The target is 4-hydroxy-4-methyl-2-oxoglutarate aldolase from Gammaproteobacteria, and the binder is a small designed protein of 89 residues.

Target sequence: MNTPDISDLYYSLPVIVDFNAYGKKDLVSGKIETVSCLNDNSKVREVLSTDGTNSILIVDGHASKEVALMGDKVAGIAKENKWEAVVINGYIRDVEHLHNIDLGIYALGTSPKKSNKENKGEISVDIQVQGVDIKPGYWAYIDQNGIIISPEELKINS

Starting binder: MSKEELIEELIKFIKEVKKLAKPMKPFAIILEDDVVELKEEGKYEIAVDTALSQAKHQIEKYKGQKEMTKEGKIKYELALKVKEEIEKN

Co-folded model of the target and the binder:
């Protein structure tokens, strides 16, 4: 069931739009883990290096254009750790390689600049993306049409 | 032991574990990459804090699981050894 069909069933659920798809995998869902960070991907790398089975990471990079928060190495590690998707409220790089990674990858755009790695940021915190409140343990349903956020797993047909 | 000496010993340890436990490559790759990059920039205190943070996160992720996969158990053991090595100082 794609996000238009889900939204027709659950019209009141908040939606995040205008993210671009970069990964090989699309039409994904999972339980949300969060990171909040500014120009420092240390916590993104830390979280994605753990098991992500049935999970989606949503990173609030505060829409900063200053650096890329993920490239092909980190995305490959996320795939190996069975993450369903990574959503970056910010920018990414190595997009020519990302298309080959069987992972949902969603971001505002691309930047060639490398992130700082000074162990800054917060894991498993409440975040807000485009005015939508997101808590760890919420659920995301994502494809090229947008991102639907739900406090609980939806009852939908596959 | 200085922060610099600790980081050198930590890198040696990670490299040895990578040789012995191929299923842990994804975690060991990220950990080594971050520690090596920070060392090369002279940021030894941040390198130690980063390694400890990553190790603690791996430990916490697996600690609450009733059953661990073989891969999970191997990652957990690496994380414990990294944490122990850092905390020896």
């Amino acid at each position: 069931m794609n996000t238009p069909d889900i939204s027709d069933l659950y019209y009141s659920l908040p939606v995040i739009v205008d993210f671009n798809a970069y990964g090989k995998k699309d039409l994904v869902s999972g339980k949300i883990e969060t990171v909040s960070c500014l120009n420092d991907n240390s916590k993104v790398r830390e979280v994605l290096s753990t098991d992500g089975t049935n999970s989606i990471l949503i990173v609030d990079g505060h829409a900063s254009k200053e650096v890329a928060l993920m490239g092909d190495k980190v995305a490959g590690i996320a795939k190996e750790n069975k993450w369903e998707a990574v959503v970056i409220n910010g920018y990414i790089r190595d997009v020519e390689h990302l298309h080959n990674i069987d992972l949902g990858i969603y971001a505002l755009g691309t930047s060639p600049k490398k992130s700082n790695k000074e162990n800054k940021g917060e894991i498993s915190v409440d975040i807000q993306v485009q005015g939508v409140d997101i808590k760890p343990g919420y659920w995301a349903y994502i494809d090229q049409n947008g991102i639907i956020i739900s406090p609980e797993e939806l009852k939908i047909n596959s | 032991m200085s922060k610099e000496e600790l980081i050198e010993e930590l890198i040696k340890f990670i490299k040895e574990v990578k040789k012995l436990a191929k299923p842990m490559k994804p975690f060991a790759i990220i950990l080594e990459d971050d520690v090596v990059e920070l060392k090369e920039e002279g940021k030894y205190e941040i390198a130690v804090d980063t390694a400890l943070s990553q190790a603690k996160h791996q430990i916490e992720k697996y600690k609450g699981q009733k059953e661990m996969t073989k891969e999970g158990k191997i990652k957990y053991e690496l994380a414990l050894k990294v944490k122990e090595e850092i905390e020896k100082n």

Every structure and every binding outcome described here was computed; nothing was measured at the bench.

Is the I74K/K75L variant worth pursuing for binding?

Prediction: Yes, it binds far better than the starting design, so both mutations are carried forward. They are neighbors on the binder's helix 4. I74 has no steady contact with the target, and neither does the lysine that replaces it. K75 starts with a hydrogen bond to the target's N81, and L75 gives that up. The modelled gains appear elsewhere: the backbone of the binder's D49 now hydrogen-bonds to the target's N119, and the binder's H57 and Y62 both engage the target's T50. H57 and Q58 each drop an older hydrogen bond in exchange. The new side chains touch nothing on the target themselves, so any benefit is probably indirect, and the contacts don't say which mutation matters.

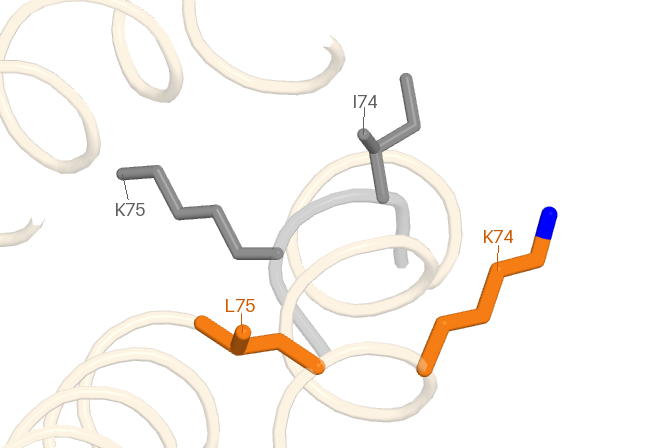
Close-up of I74K/K75L on the binder, with the old side chains in gray and the new ones in orange; no target residue, which would be blue, is close enough to be drawn. In every panel, a dashed line is a polar contact in that particular model; the text follows the consensus of the predictions, so the two can differ.

Is the S53N/Q54F variant predicted to strengthen or weaken binding to the target?

Prediction: Neither; predicted binding stays about the same, and the running best is kept. Both positions are on the binder's helix 3. S53 hydrogen-bonds to the target's K43 and E46, while N53 hydrogen-bonds to N119 instead. Q54 rests against the target's E46, and so does F54. The backbone hydrogen bond from the binder's D49 to N119 is lost, though F27 and I30 pick up new contacts. One polar partner is swapped for another and the contact with E46 survives, which may be why little changes overall.

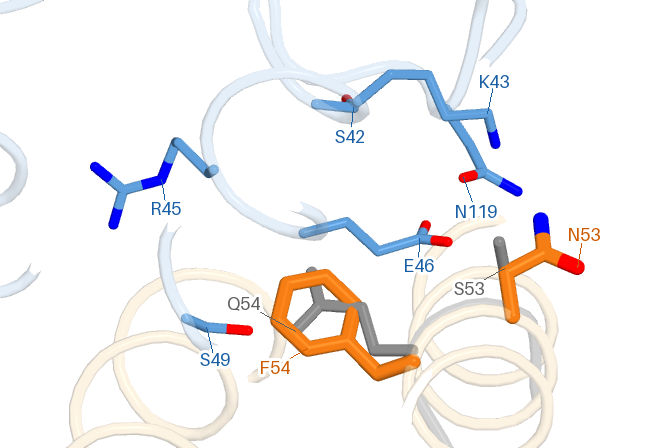
S53N/Q54F on the binder, near target residues S42, K43, R45, E46, S49 and N119.

Is S53N/G72A likely to strengthen binding?

Prediction: No, it probably weakens it by a wide margin, and the running best stands. S53 is on helix 3, facing the target's K43 and E46; G72 is on helix 4, with no steady target contact before or after it becomes alanine. This time N53 makes only marginal contact with K43, E46 and N119, so the serine's two hydrogen bonds go without a replacement. The D49 backbone bond to N119 disappears too. The lost polar contacts are a likely part of the drop, but a change at G72 could also disturb the binder's own helix, and this trial can't separate the two.

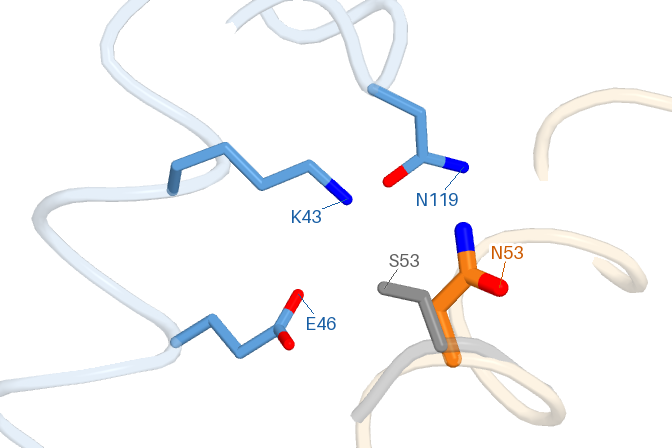
S53N on the binder, near target residues K43, E46 and N119.

Would S53A/Q54K likely compromise the hold of the binder on the target?

Prediction: Yes, binding is likely worse, and neither mutation is kept. A53 has no polar group on its side chain, so it can't replace the serine's hydrogen bonds to the target's K43 and E46. K54 still lies against E46, but its positive charge also comes close to the target's R45, which is positive as well. The D49 bond to N119 and the contact between the binder's Y62 and the target's T50 are both lost. Missing hydrogen bonds and like charges side by side both fit the result, in proportions the trial leaves open.

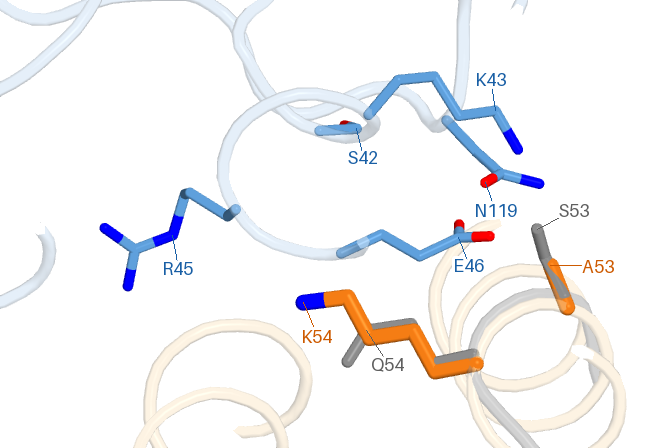
S53A/Q54K on the binder, near target residues S42, K43, R45, E46 and N119.

Verdict on P26V/I30H?

Prediction: Detrimental, and strongly so; the running best is unchanged. Both residues are on helix 2 of the binder, over the target's I77. P26 touches I77 and E80, whereas V26 keeps only E80. I30 is in contact with the target's R45, S49 and I77, whereas H30 keeps I77 and adds a hydrogen bond to E80. The binder's D34 also stops resting against R45. Histidine is more polar than isoleucine, so the likeliest reading is that the new hydrogen bond doesn't repay the lost nonpolar contact, though the valine may share the blame.

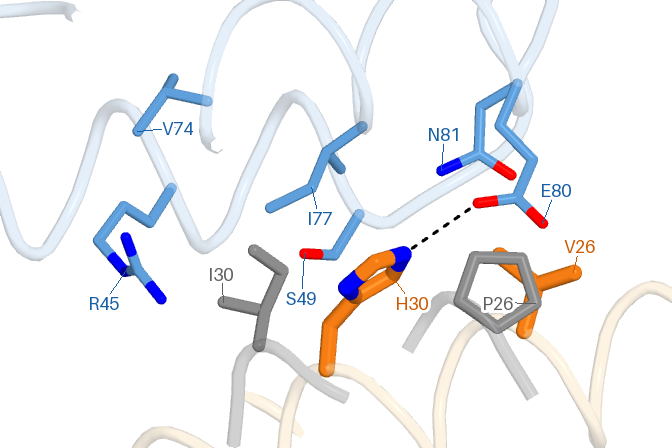
P26V/I30H on the binder, near target residues R45, S49, V74, I77, E80 and N81.

Is the D34N/S53N variant worth pursuing for binding?

Prediction: No, it binds far worse, and the running best stays in place. D34, on helix 2, forms a salt bridge with the target's R45. N34 is nearly the same size and still reaches R45 through a hydrogen bond, but it carries no charge. On helix 3, N53 again has only faint contact where S53 had hydrogen bonds to K43 and E46. The binder's D49 and H57 each lose a hydrogen bond as well. Losing the charge opposite R45 probably hurts, but S53N came along with it, so the damage can't be assigned to one position.

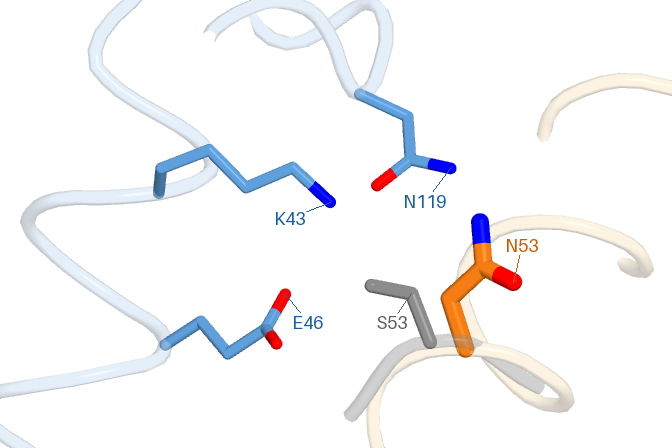
S53N, one of the two mutations in D34N/S53N, near target residues K43, E46 and N119.

Is the F27Q/I46L variant predicted to strengthen or weaken binding to the target?

Prediction: Predicted to weaken it, by a large amount, so neither mutation goes forward. F27, on helix 2, only grazes the target's S49 and T50. I46, on helix 3, rests against E118. For the variant, the computed placement on the target is too uncertain to read any new contacts. Isoleucine to leucine is a mild change, while phenylalanine to glutamine trades an aromatic ring for a polar chain, so F27Q is the more natural suspect. That is only a guess from chemistry.

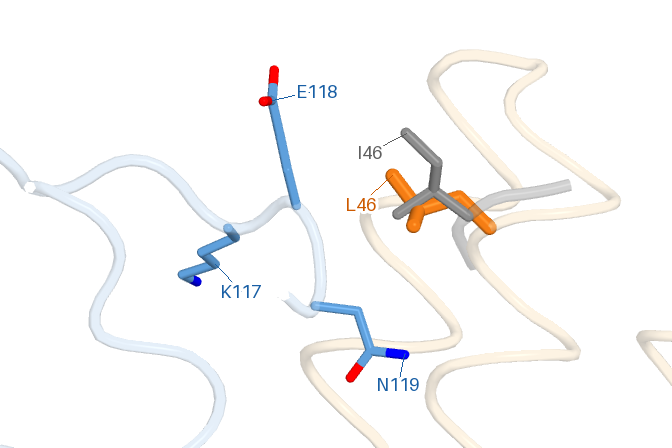
I46L on the binder, near target residues K117, E118 and N119.

Is D34E/K61V likely to strengthen binding?

Prediction: No, it probably weakens it, and the running best remains. E34 keeps the negative charge and the salt bridge with the target's R45, and it adds a hydrogen bond to S42 and contact with K117. K61, on helix 3, touches T50 and D51 and hydrogen-bonds to the backbone of D51; V61 retains only the contact with T50. Several new polar contacts appear elsewhere, yet the prediction still falls. Valine has no charge or polar group to offer D51, which may be the main cost, but the longer side chain at position 34 isn't cleared either.

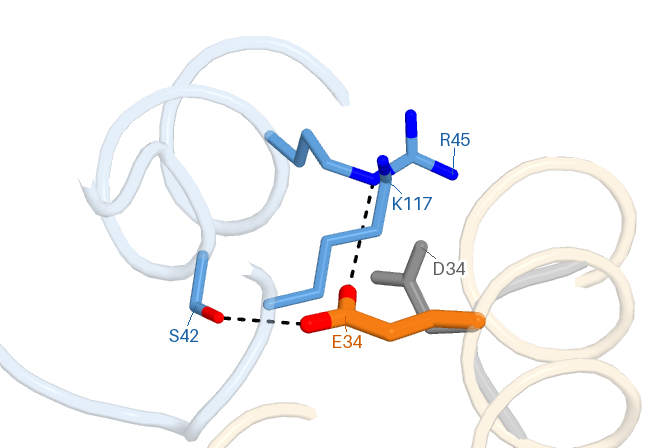
D34E on the binder, near target residues S42, R45 and K117.

Would I30K/E37W likely compromise the hold of the binder on the target?

Prediction: Yes, severely, and the running best carries on. Both positions are on helix 2. I30 sits against the target's R45, S49 and I77, and E37 forms salt bridges with K114 and K117. The variant has no dependable predicted placement, so its contacts can't be compared. The chemistry looks unfavorable at both sites: K30 would put a positive charge where isoleucine met R45 and I77, and W37 has no negative charge for the two lysines.

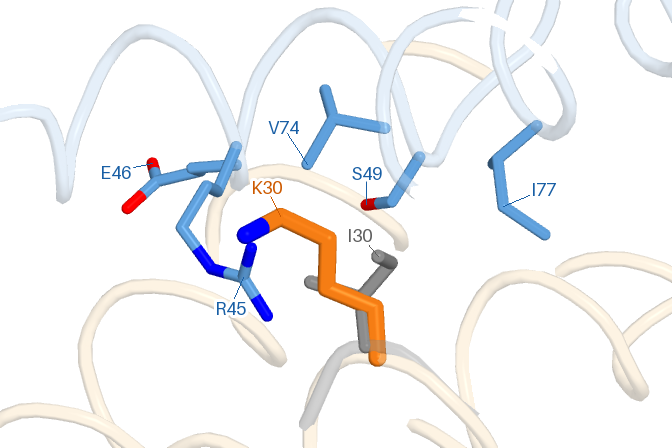
I30K on the binder, laid onto the earlier design's pose, near target residues R45, E46, S49, V74 and I77.

Verdict on K43N/S53N?

Prediction: Detrimental, by a wide margin; the running best holds. The binder's K43, in a loop, forms a salt bridge with the target's E118. N43 is shorter and uncharged, and has no steady contact at all. N53 once more makes little of the site where S53 had its hydrogen bonds. The binder's H57 shifts its hydrogen bond from T50 to E46, and D33 gains a salt bridge with R45, but these don't rescue the prediction. Losing the charge pair with E118 is a plausible cause, shared with S53N.

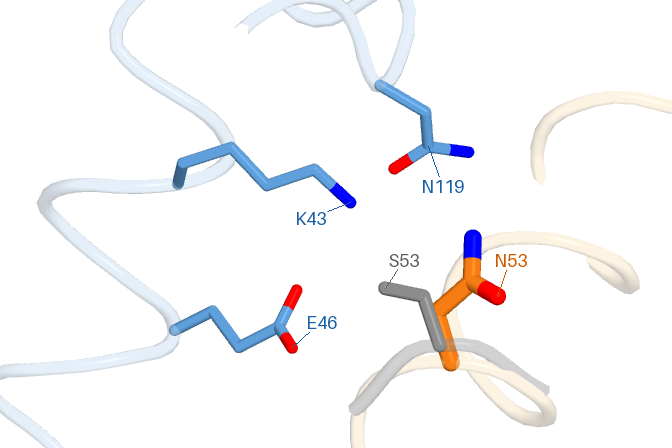
S53N, one of the two mutations in K43N/S53N, near target residues K43, E46 and N119.

Is the P26A/K43M variant worth pursuing for binding?

Prediction: No, it binds far worse, so the running best is retained. A26 still touches the target's I77 but no longer reaches E80, as its side chain is very small. M43 is long but uncharged, so the salt bridge with E118 gives way to a glancing contact. Less contact at one site and a lost charge pair at the other both fit the drop, and nothing here ranks them.

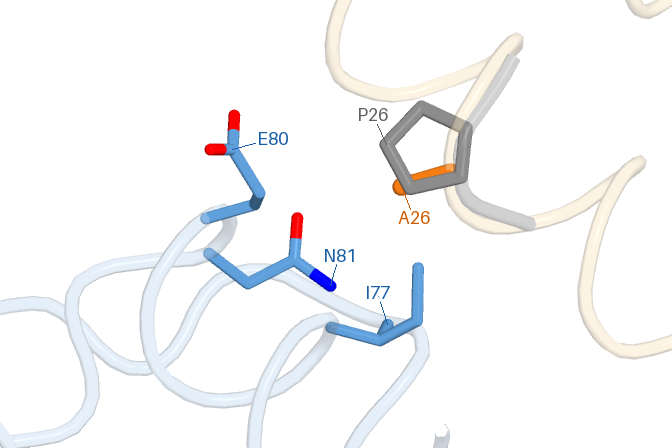
P26A on the binder, near target residues I77, E80 and N81.

Is the P26L/Q54F variant predicted to strengthen or weaken binding to the target?

Prediction: Predicted to strengthen it, so both mutations join I74K/K75L in a new running best. L26 keeps the proline's contacts with the target's I77 and E80, and F54 still lies against E46, as Q54 did. Nearby, the binder's K22 gains a salt bridge with E80, while K61 loses its contact with T50. Leucine is a larger nonpolar side chain that suits I77, which may help. Q54F was also present in a variant that came out level, but alongside S53N, so its own share remains unknown.

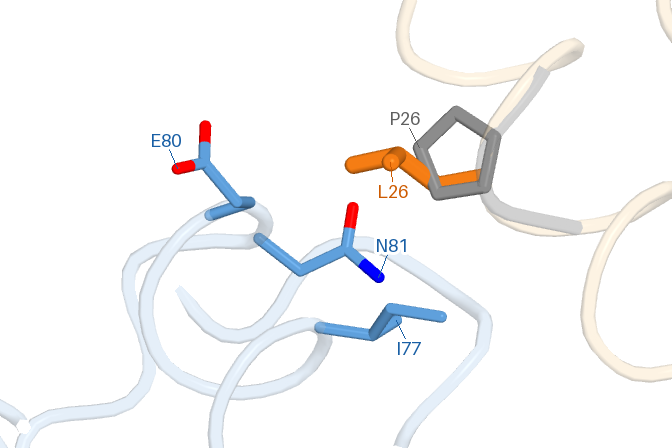
P26L on the binder, near target residues I77, E80 and N81.

Is I29L/F54M likely to strengthen binding?

Prediction: No, probably neutral, and the running best doesn't change. I29, on helix 2, touches the target's I77, and L29 has a looser hold on K73 and I77. On helix 3, M54 rests against E46 just as F54 does, and the binder's K61 regains contact with T50. Both mutations swap one nonpolar side chain for another of broadly similar bulk, which fits the small effect.

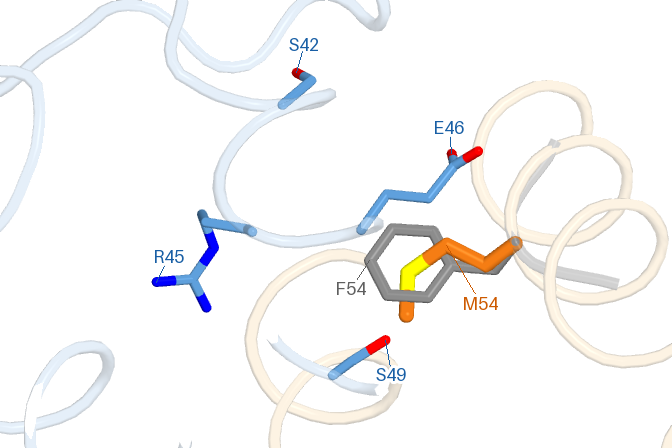
F54M on the binder, near target residues S42, R45, E46 and S49.

Would L38S/F54L likely compromise the hold of the binder on the target?

Prediction: Yes, heavily, and both mutations are dropped. L38, on helix 2, only brushes the target's K117, while F54 lies against E46. The variant's predicted placement is too unsure to show what the new residues do. Since L38 has so little contact with the target, a small polar serine there may harm the binder's own packing instead. That is an inference, and F54L could contribute.

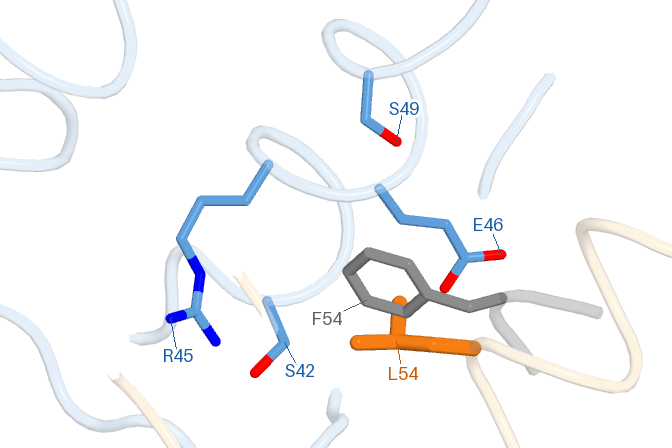
F54L on the binder, near target residues S42, R45, E46 and S49.

Verdict on I29D/Q65N?

Prediction: Neutral; the running best stays as it is. D29 keeps contact with the target's I77 and adds a salt bridge with K73, its negative charge meeting a positive one. Q65, in a loop, has no steady target contact, and neither does N65. The extra salt bridge brings no predicted gain, perhaps because the binder's D33 already pairs with K73.

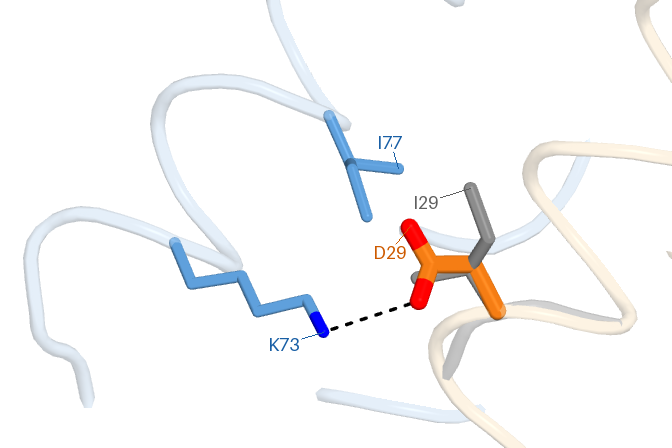
I29D on the binder, near target residues K73 and I77.

Is the E37L/Q58E variant worth pursuing for binding?

Prediction: Not for binding; it's about the same, and the running best is kept. L37 gives up the salt bridges with the target's K114 and K117 and only skims K117. On helix 3, Q58 and E58 alike just graze T50. Losing two salt bridges might be expected to cost something, and the contacts don't explain why it doesn't.

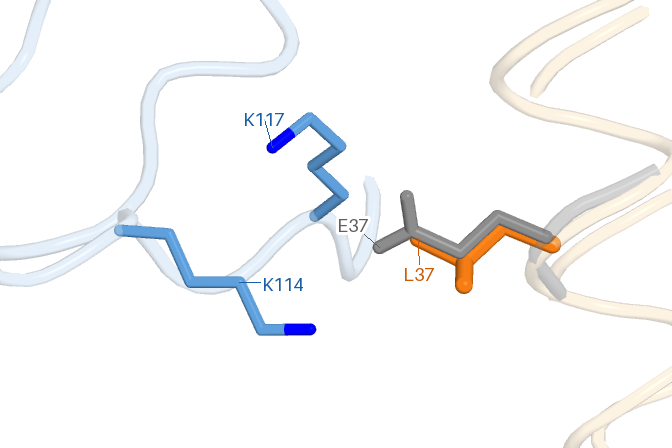
E37L on the binder, near target residues K114 and K117.

The overall best is therefore the design carrying P26L, Q54F, I74K and K75L, predicted to bind far better than the starting binder.

Final binder: MSKEELIEELIKFIKEVKKLAKPMKLFAIILEDDVVELKEEGKYEIAVDTALSFAKHQIEKYKGQKEMTKEGKKLYELALKVKEEIEKN

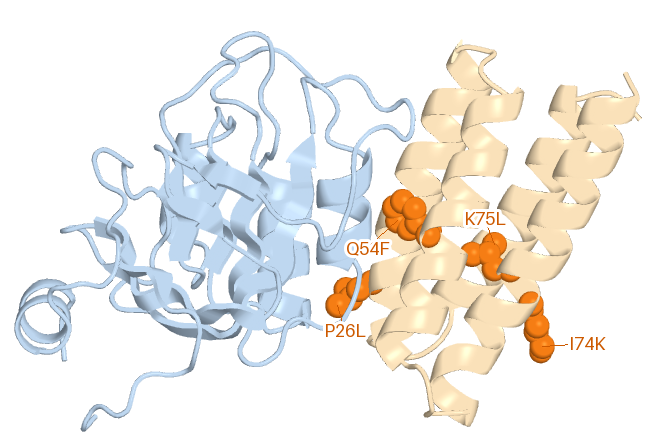
The whole final complex, with the target in pale blue, the binder in pale orange, and the side chains that differ from the start as orange spheres.

What do the predictions favor against this target? On the binder's helix 2, they favor a nonpolar patch over I77. Leucine at position 26 keeps contact with both I77 and E80, while valine and alanine each lose one of them and appear only in variants predicted to bind far worse. Position 30 seems to want isoleucine, since histidine and lysine both come with large predicted losses. Position 29 is more tolerant: leucine and aspartate both leave predicted binding about level.

Charge matters beside that patch. Aspartate at 34 faces the target's R45, and asparagine and glutamate there both appear in variants with weaker predicted binding. Lysine at 43 pairs with E118, and both uncharged replacements come with large predicted losses. Glutamate at 37 looks less essential, as leucine is tolerated in one pairing.

On helix 3, serine at 53 is the safest choice near the target's K43 and E46: asparagine never improves a variant's prediction, and alanine comes with a predicted loss. Position 54, against E46, accepts phenylalanine or methionine, while lysine is a poor prospect so close to R45. Lysine at 61 is worth keeping for D51. Because every trial changed two positions at once, all of these remain leanings, and the helix 4 pair is a reminder that a large predicted gain can come from residues that never touch the target.